Side-chain replacements in a nanobody against a serine esterase

The target is a serine esterase from Cyanophyceae: MYQGLAESRQLLIDWLQSLESTTGVPLSRTILSGFSQGGAMTLDVGLNLPLAGLIVMSGYLHPDVETTTKSSFPPTLIMHGRNDEVVPLQAALKARETVESLGVATEYHEFDMGHEISPQMLEVLRNFVVNAIG

The starting nanobody, numbered sequentially along its chain, is: QVQLVESGGGSVQPGESLRLSCQASGRIDNFDLMAWYRQAPGKQRELVARISIYGFTKYGDSAWGRFTISRDNTRNTVYLQMTSLNVEDTAVYYCNGANFNIFSSEKKDDYWGRGTQVTVSS

Modelled complex:
Amino acid sequence: MYQGLAESRQLLIDWLQSLESTTGVPLSRTILSGFSQGGAMTLDVGLNLPLAGLIVMSGYLHPDVETTTKSSFPPTLIMHGRNDEVVPLQAALKARETVESLGVATEYHEFDMGHEISPQMLEVLRNFVVNAIG
Amino acid sequence: QVQLVESGGGSVQPGESLRLSCQASGRIDNFDLMAWYRQAPGKQRELVARISIYGFTKYGDSAWGRFTISRDNTRNTVYLQMTSLNVEDTAVYYCNGANFNIFSSEKKDDYWGRGTQVTVSS
């Protein structure tokens, strides 16, 4: 039986660290992305790993996220729907404000949509990925 | 088969409190949104409160400051704690559960309970 958030964090960290050995691709060439709860986990876990970038779609920042004092963090893309009823826009704005205050290079986009992934997001995603590992 | 079953309704005097519960049965996943709506005689159904699977809340004007919505995702249950009740709160209270398609804003699921009567009278 899992203990919830703390155990989920460690499982994701362990899995990500295993990817380097199993795939041969370093974390510095790996982009972590997630939607909704996955977006929250992307920030929660990804800020403390040497990843190429973070992509947060309709996510939020957990109130208990622990970050170490660092000189650099992965560049981070935050995308959100203005009409999102599941994760309100204010959660994305708070997440943006918080990570920017830590010194994270952050790109932020709002879309006229709900809790969803829509085609209008694709060009932004593509450009972010190309810049991060291109 | 999904059923939303409300409980906790009843008759109370002004100023008293009630706690409504709504349990989703026949479903192993939680809803993206759960909500309480109400409909008083002669009025349109209105949002009382809603809460997302992640705990984000929104309150209707009539409920703000007096009612608290919460949910227990392990029991697939949503609650409405109602305090400082007055006669205008008399209504049938309906539980709603909804999911969304992540590739469009269309609701994938939209289920309603049968309602529970709340009556506030002196």

All structures and outcomes here are computed predictions, with no experiment behind them.

The first mutant makes Ile53Phe and Tyr54Met in the binder's CDR2. Ile53 grazes target Val86, while Tyr54 hydrogen-bonds to target Ser36 and packs against Gln37, Tyr60, Val86 and Val87. Is this pair bad news for binding?

Prediction: Yes, very bad news, and the starting design stays. Phe53 rests on target Gln37 and Val86, but Met54 keeps only Tyr60 and Val87. A flexible chain may fill this site less well than a ring, though either replacement could be responsible.

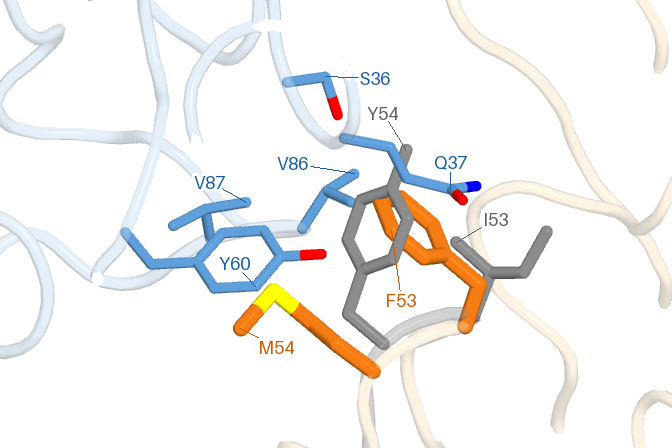
Tyr54Met and Ile53Phe, with old side chains gray, new ones orange, and target Ser36, Gln37, Tyr60, Val86 and Val87 blue. These views use one predicted model apiece and draw its polar contacts as dashes; the text goes by what most predictions agree on, which may be fewer bonds.

Next come Asp32Asn in CDR1, Ser52Leu in CDR2, and Ile102Met and Phe103Tyr in CDR3. Asp32 brushes target Val86, and Ser52 hydrogen-bonds to that residue's backbone. Ile102 touches target Phe35 and shares a backbone hydrogen bond with Ile117, while binder Phe103 skims target Glu116 and Ile117. Which binds more tightly, this mutant or the starting design?

Prediction: The starting design, by far. The mutant has no reliable modelled position on the target. Leucine cannot make serine's side-chain hydrogen bond, which is one possible cause.

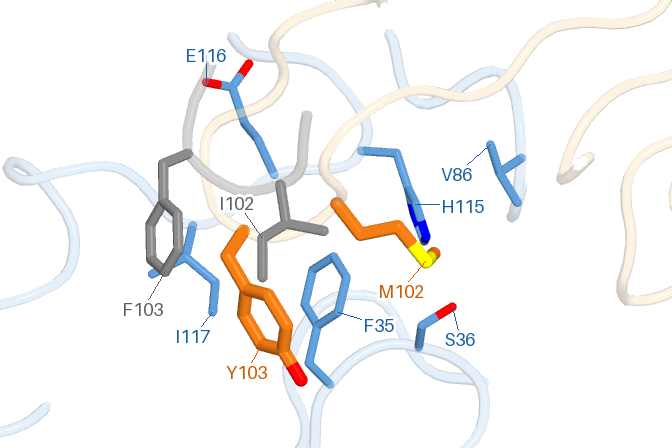
Ile102Met and Phe103Tyr, laid onto the earlier pose near target Phe35, Glu116 and Ile117.

Tyr54Phe removes the hydroxyl that bonds to target Ser36, and Asp110Asn changes a CDR3 residue with no lasting target contact. Where does this mutant land relative to the starting design?

Prediction: Above it, and both replacements carry forward. Phe54 still packs against target Gln37, Tyr60, Val86 and Val87, suggesting that the ring matters more than the hydroxyl on this largely nonpolar patch. Binder Asn110 gains no steady contact, but may share the credit.

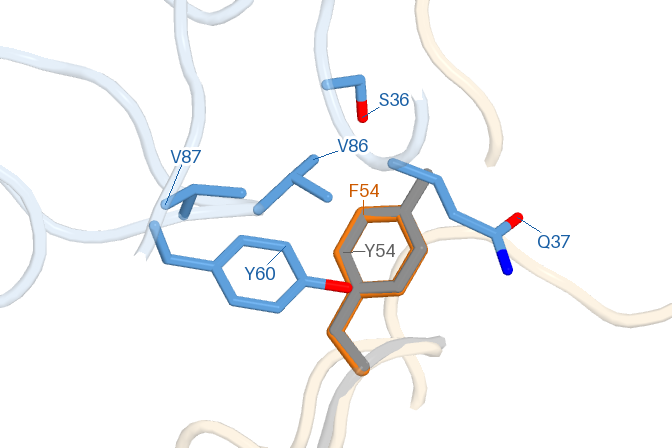
Tyr54Phe among target Ser36, Gln37, Tyr60, Val86 and Val87.

Phe56Asn replaces a CDR2 ring lying against target Tyr60, Val87, Pro88 and Ala91, while Ile102Leu reshapes the side chain on target Phe35 and Ile117. What happens to the bound state?

Prediction: It is strongly destabilised, and no convincing binding arrangement emerges. Small, polar asparagine probably suits the ring's hydrophobic site poorly, although Ile102Leu may contribute.

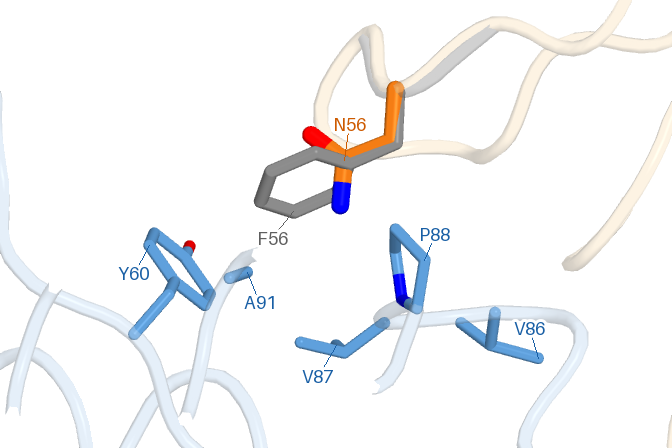
Phe56Asn, superimposed on the earlier pose beside target Tyr60, Val87, Pro88 and Ala91.

Ser104Leu enlarges a CDR3 residue that only brushes target Glu116. Would it raise or lower binding relative to the best design so far?

Prediction: Lower it, most likely. Leu104 finds no steady partner, so it may add hydrophobic surface without burying it.

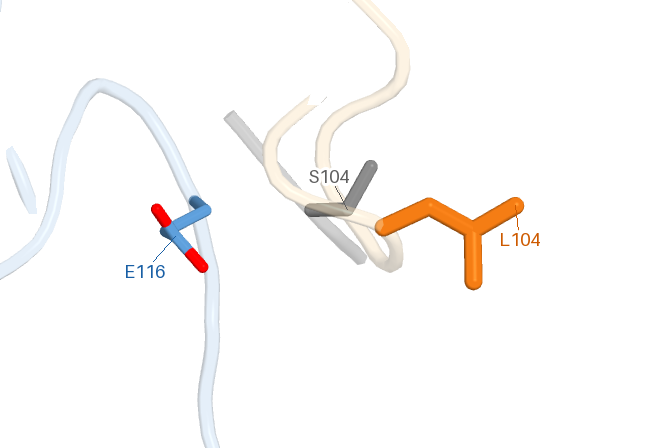
Ser104Leu near target Glu116.

Phe56Leu puts a smaller, still hydrophobic side chain in place of the ring on target Tyr60, Val87, Pro88 and Ala91. Is that bad news for binding?

Prediction: Yes, binding suffers greatly. The binder shifts, leaving Leu56 against target Glu85, Val86 and Pro88. Binder Asp32 gains a hydrogen bond to target Gln37, but binder Phe54 leaves that residue, and binder Leu33 and Arg50 stop packing against target Glu85. Hydrophobicity alone seems insufficient here: the broad ring probably helps seat the binder.

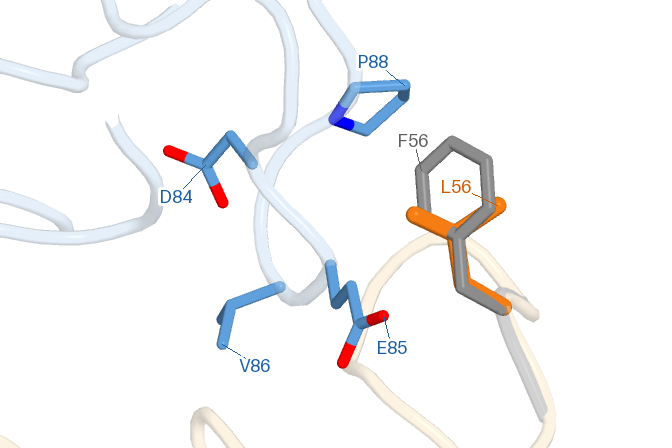
Phe56Leu near target Glu85, Val86 and Pro88, with the old binder laid onto the new pose.

Ser104Trp introduces a large aromatic group where serine lightly touches target Glu116. Which binds more tightly, this mutant or the best design so far?

Prediction: Neither; they look about equivalent, and the replacement is not kept. Trp104 makes a backbone hydrogen bond with target Ile117 and packs against Ile117, Ser118, Pro119 and Leu122. Binder Ser105, however, loses its backbone hydrogen bond to target Glu116, which may offset the gains.

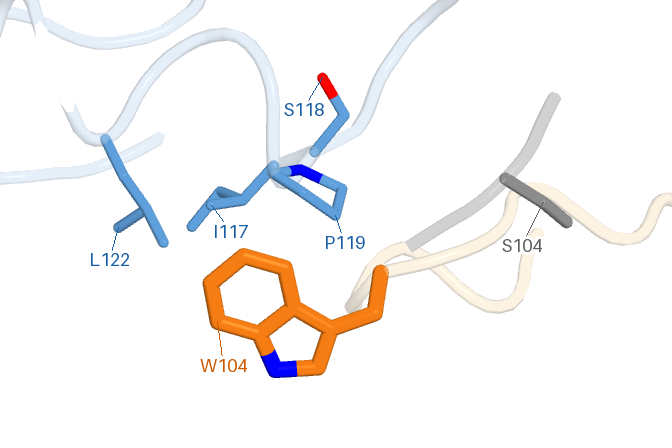
Ser104Trp beside target Ile117, Ser118, Pro119 and Leu122, with the old binder overlaid on the new pose.

Phe56Ile comes with Ser105Arg in CDR3. Phe56 covers the target patch around Tyr60 and Pro88, and the binder's Ser105 backbone bonds to target Glu116. Where does this mutant land against the best design so far?

Prediction: Far below it. The binder moves, Ile56 meets target Glu85 and Pro88, and binder Arg105 has no stable contact. The shift resembles that with Phe56Leu, so losing the ring is a plausible cause, though it is not isolated here.

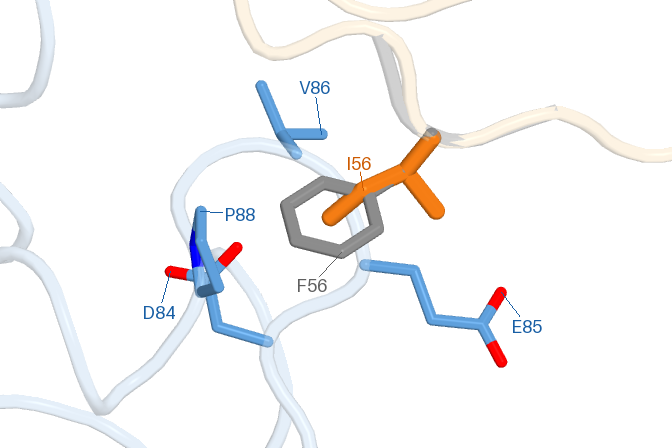
Phe56Ile near target Glu85 and Pro88, with the old binder placed on the new pose.

Ser104Asn swaps a hydroxyl for an amide at the position grazing target Glu116. How does it affect the bound state?

Prediction: The bound state is stabilised, and Asn104 is kept. It still hardly touches the target, but its neighbour Ser105 now hydrogen-bonds to the backbone of target Gly114 and packs against Gly114 and Glu116. Asparagine may favor a loop shape that seats this neighbour better than serine, leucine or tryptophan does.

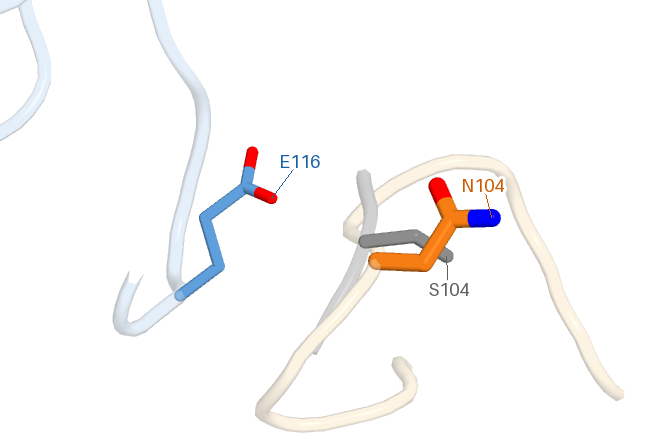
Ser104Asn near target Glu116.

Ile102Thr makes a CDR3 side chain smaller and more polar. The isoleucine rests on target Phe35 and Ile117 and bonds to the latter backbone to backbone. Would the replacement raise or lower binding?

Prediction: Neither; binding is likely about unchanged, and Ile102 stays. Threonine preserves the same contacts, perhaps because it also branches at the beta carbon.

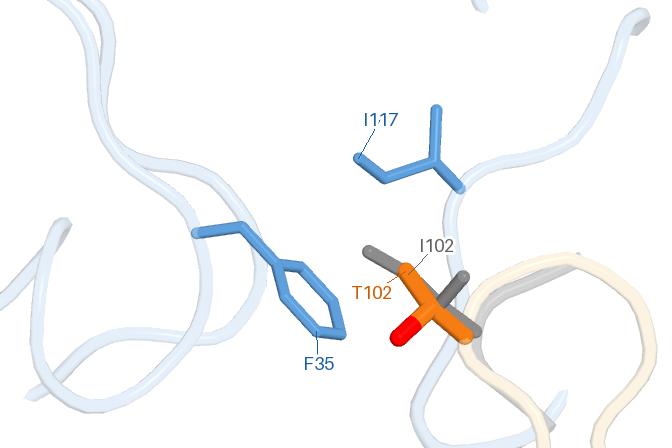
Ile102Thr against target Phe35 and Ile117.

Leu33Trp in CDR1 and Ile102Phe both add bulk. Leu33 lies against target Glu85, and binder Ile102 against target Phe35 and Ile117. Is this bad news for binding?

Prediction: Yes, very much so. The mutant cannot be placed on the target with confidence. Either ring might crowd its site, but there are no contacts to show which.

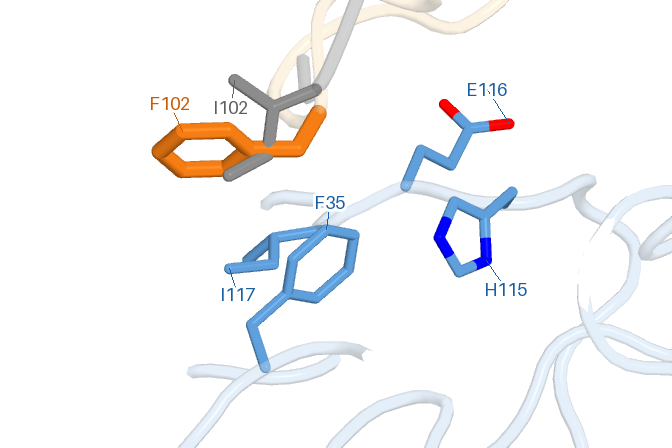
Ile102Phe with target Phe35, His115, Glu116 and Ile117.

Asp29Phe in CDR1 joins Ile102Pro, Asn104Ser and Lys108Arg in CDR3. Asp29 and Lys108 have no steady partners, Ile102 bonds to the backbone of target Ile117, and binder Asn104 brushes target Glu116. Which binds more tightly, this mutant or the best design so far?

Prediction: The best design so far, by a wide margin. Phe29 reaches target Tyr2, Leu5, Ser8 and Gln37, but the binder shifts and its Arg50 loses a salt bridge to target Glu85. Binder Ser104 and Arg108 make no lasting contact. Pro102 keeps its packing but loses the backbone bond; proline lacks an amide hydrogen, which may be part of the problem.

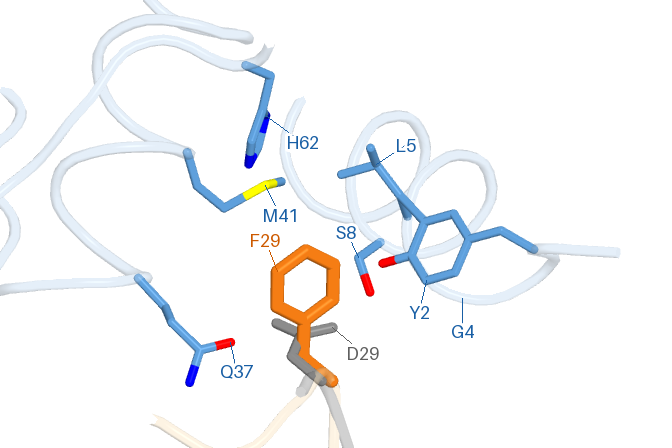
Asp29Phe near target Tyr2, Leu5, Ser8 and Gln37, with the old binder laid onto the new pose.

Phe100Gln and Phe103Gly remove rings from CDR3. The former ring packs against target Glu85 and Val86, and the latter skims Glu116 and Ile117. Where does this mutant land relative to the best design so far?

Prediction: Far below it. Gln100 hydrogen-bonds to the backbone of target Glu85, and binder Gly103 grazes target Glu116. Meanwhile, binder Ile102 loses its hold on target Ile117, and binder Ser105 its packing against target Gly114. Glycine may loosen the loop, though Phe100Gln could also matter.

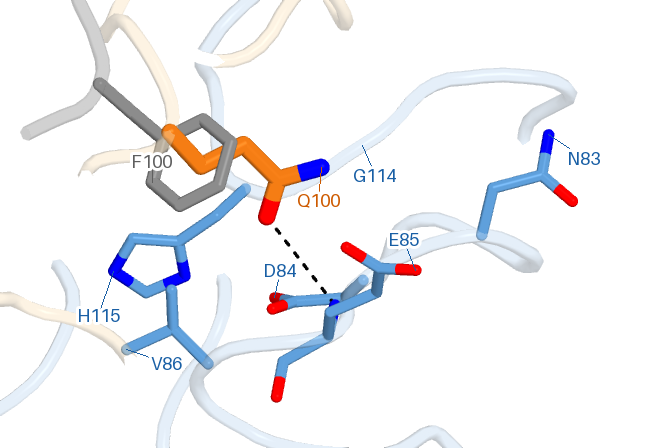
Phe100Gln near target Glu85, Val86, Gly114 and His115.

Phe100Ile, Ile102Thr, Phe103Trp and Lys108Arg all fall in CDR3. In that order, the old residues pack against target Glu85 and Val86, rest on Phe35 and Ile117, brush Glu116 and Ile117, and make no steady contact. What is the impact on the bound state?

Prediction: It is stabilised, and all four replacements are kept. Trp103 packs against target Ile117, and binder Arg108 forms a salt bridge with target Glu85. Binder Thr102 preserves the existing contacts, while Ile100 only grazes target Val86 and His115. The broader ring and the charge pairing plausibly help, but neither is tested alone.

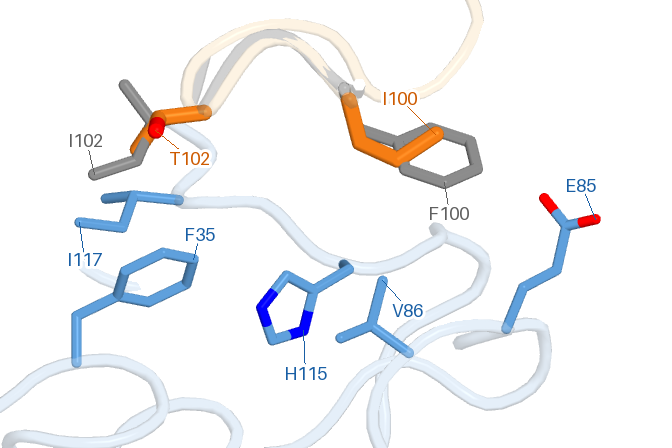
Ile102Thr and Phe100Ile with target Phe35, Glu85, Val86, His115 and Ile117.

Leu33Phe, Arg50Phe, Phe54Trp and Asn101Ser span all three binder loops. In order, the old residues pack against target Glu85 and Val86, form a salt bridge with Glu85, cover the patch around Tyr60, and skim His115 and Glu116. Would these replacements raise or lower binding?

Prediction: Lower it sharply, most likely, so none is kept. No dependable bound structure emerges. Phenylalanine cannot supply arginine's charge, and the larger side chains at 33 and 54 may crowd the interface, but these causes cannot be separated.

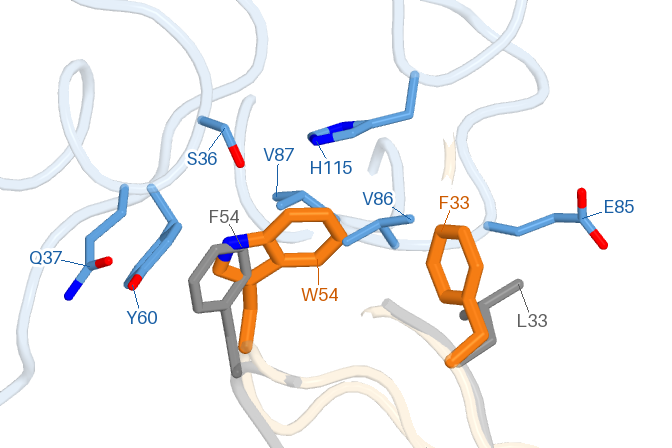
Phe54Trp and Leu33Phe, laid onto the earlier pose near target Gln37, Tyr60, Glu85 and Val86.

The best design overall carries Tyr54Phe, Phe100Ile, Ile102Thr, Phe103Trp, Ser104Asn, Lys108Arg and Asp110Asn. Its interface is modelled with confidence, and it is predicted to bind far better than the start.

Its sequence is: QVQLVESGGGSVQPGESLRLSCQASGRIDNFDLMAWYRQAPGKQRELVARISIFGFTKYGDSAWGRFTISRDNTRNTVYLQMTSLNVEDTAVYYCNGANINTWNSEKRDNYWGRGTQVTVSS

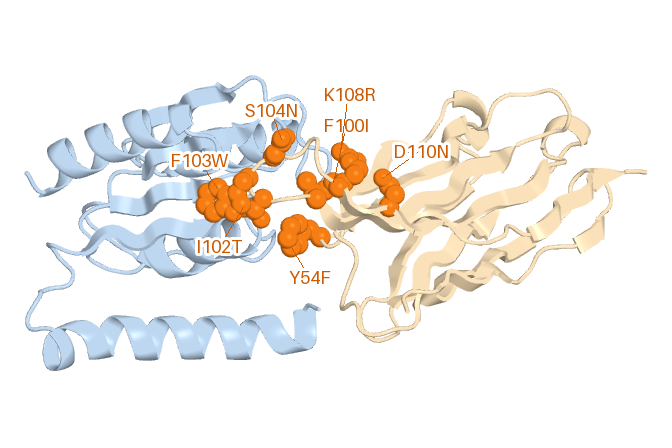
The final complex, with the target pale blue, the binder pale orange, and side chains that differ from the start as orange spheres.

Against this target, the predictions favor phenylalanine at binder positions 54 and 56, covering the hydrophobic surface around target Tyr60, Val86, Val87 and Pro88. They favor retaining binder Leu33 for packing and Ser52 for its bond to the backbone of target Val86, with arginines at binder 50 and 108 facing the negative target Glu85, although none of these is tested alone.

In CDR3, they favor beta-branched isoleucine or threonine at 102 with its backbone bonded to target Ile117, an aromatic residue at binder 103, and asparagine at 104 beside a serine that bonds to target Gly114 and Glu116. They argue against losing the ring at binder 56, against leucine at 104 and, less certainly, against proline at 102, glycine at 103 or extra bulk at 33. New contacts appear to help only when the existing pose and hydrogen bonds of CDR3 survive.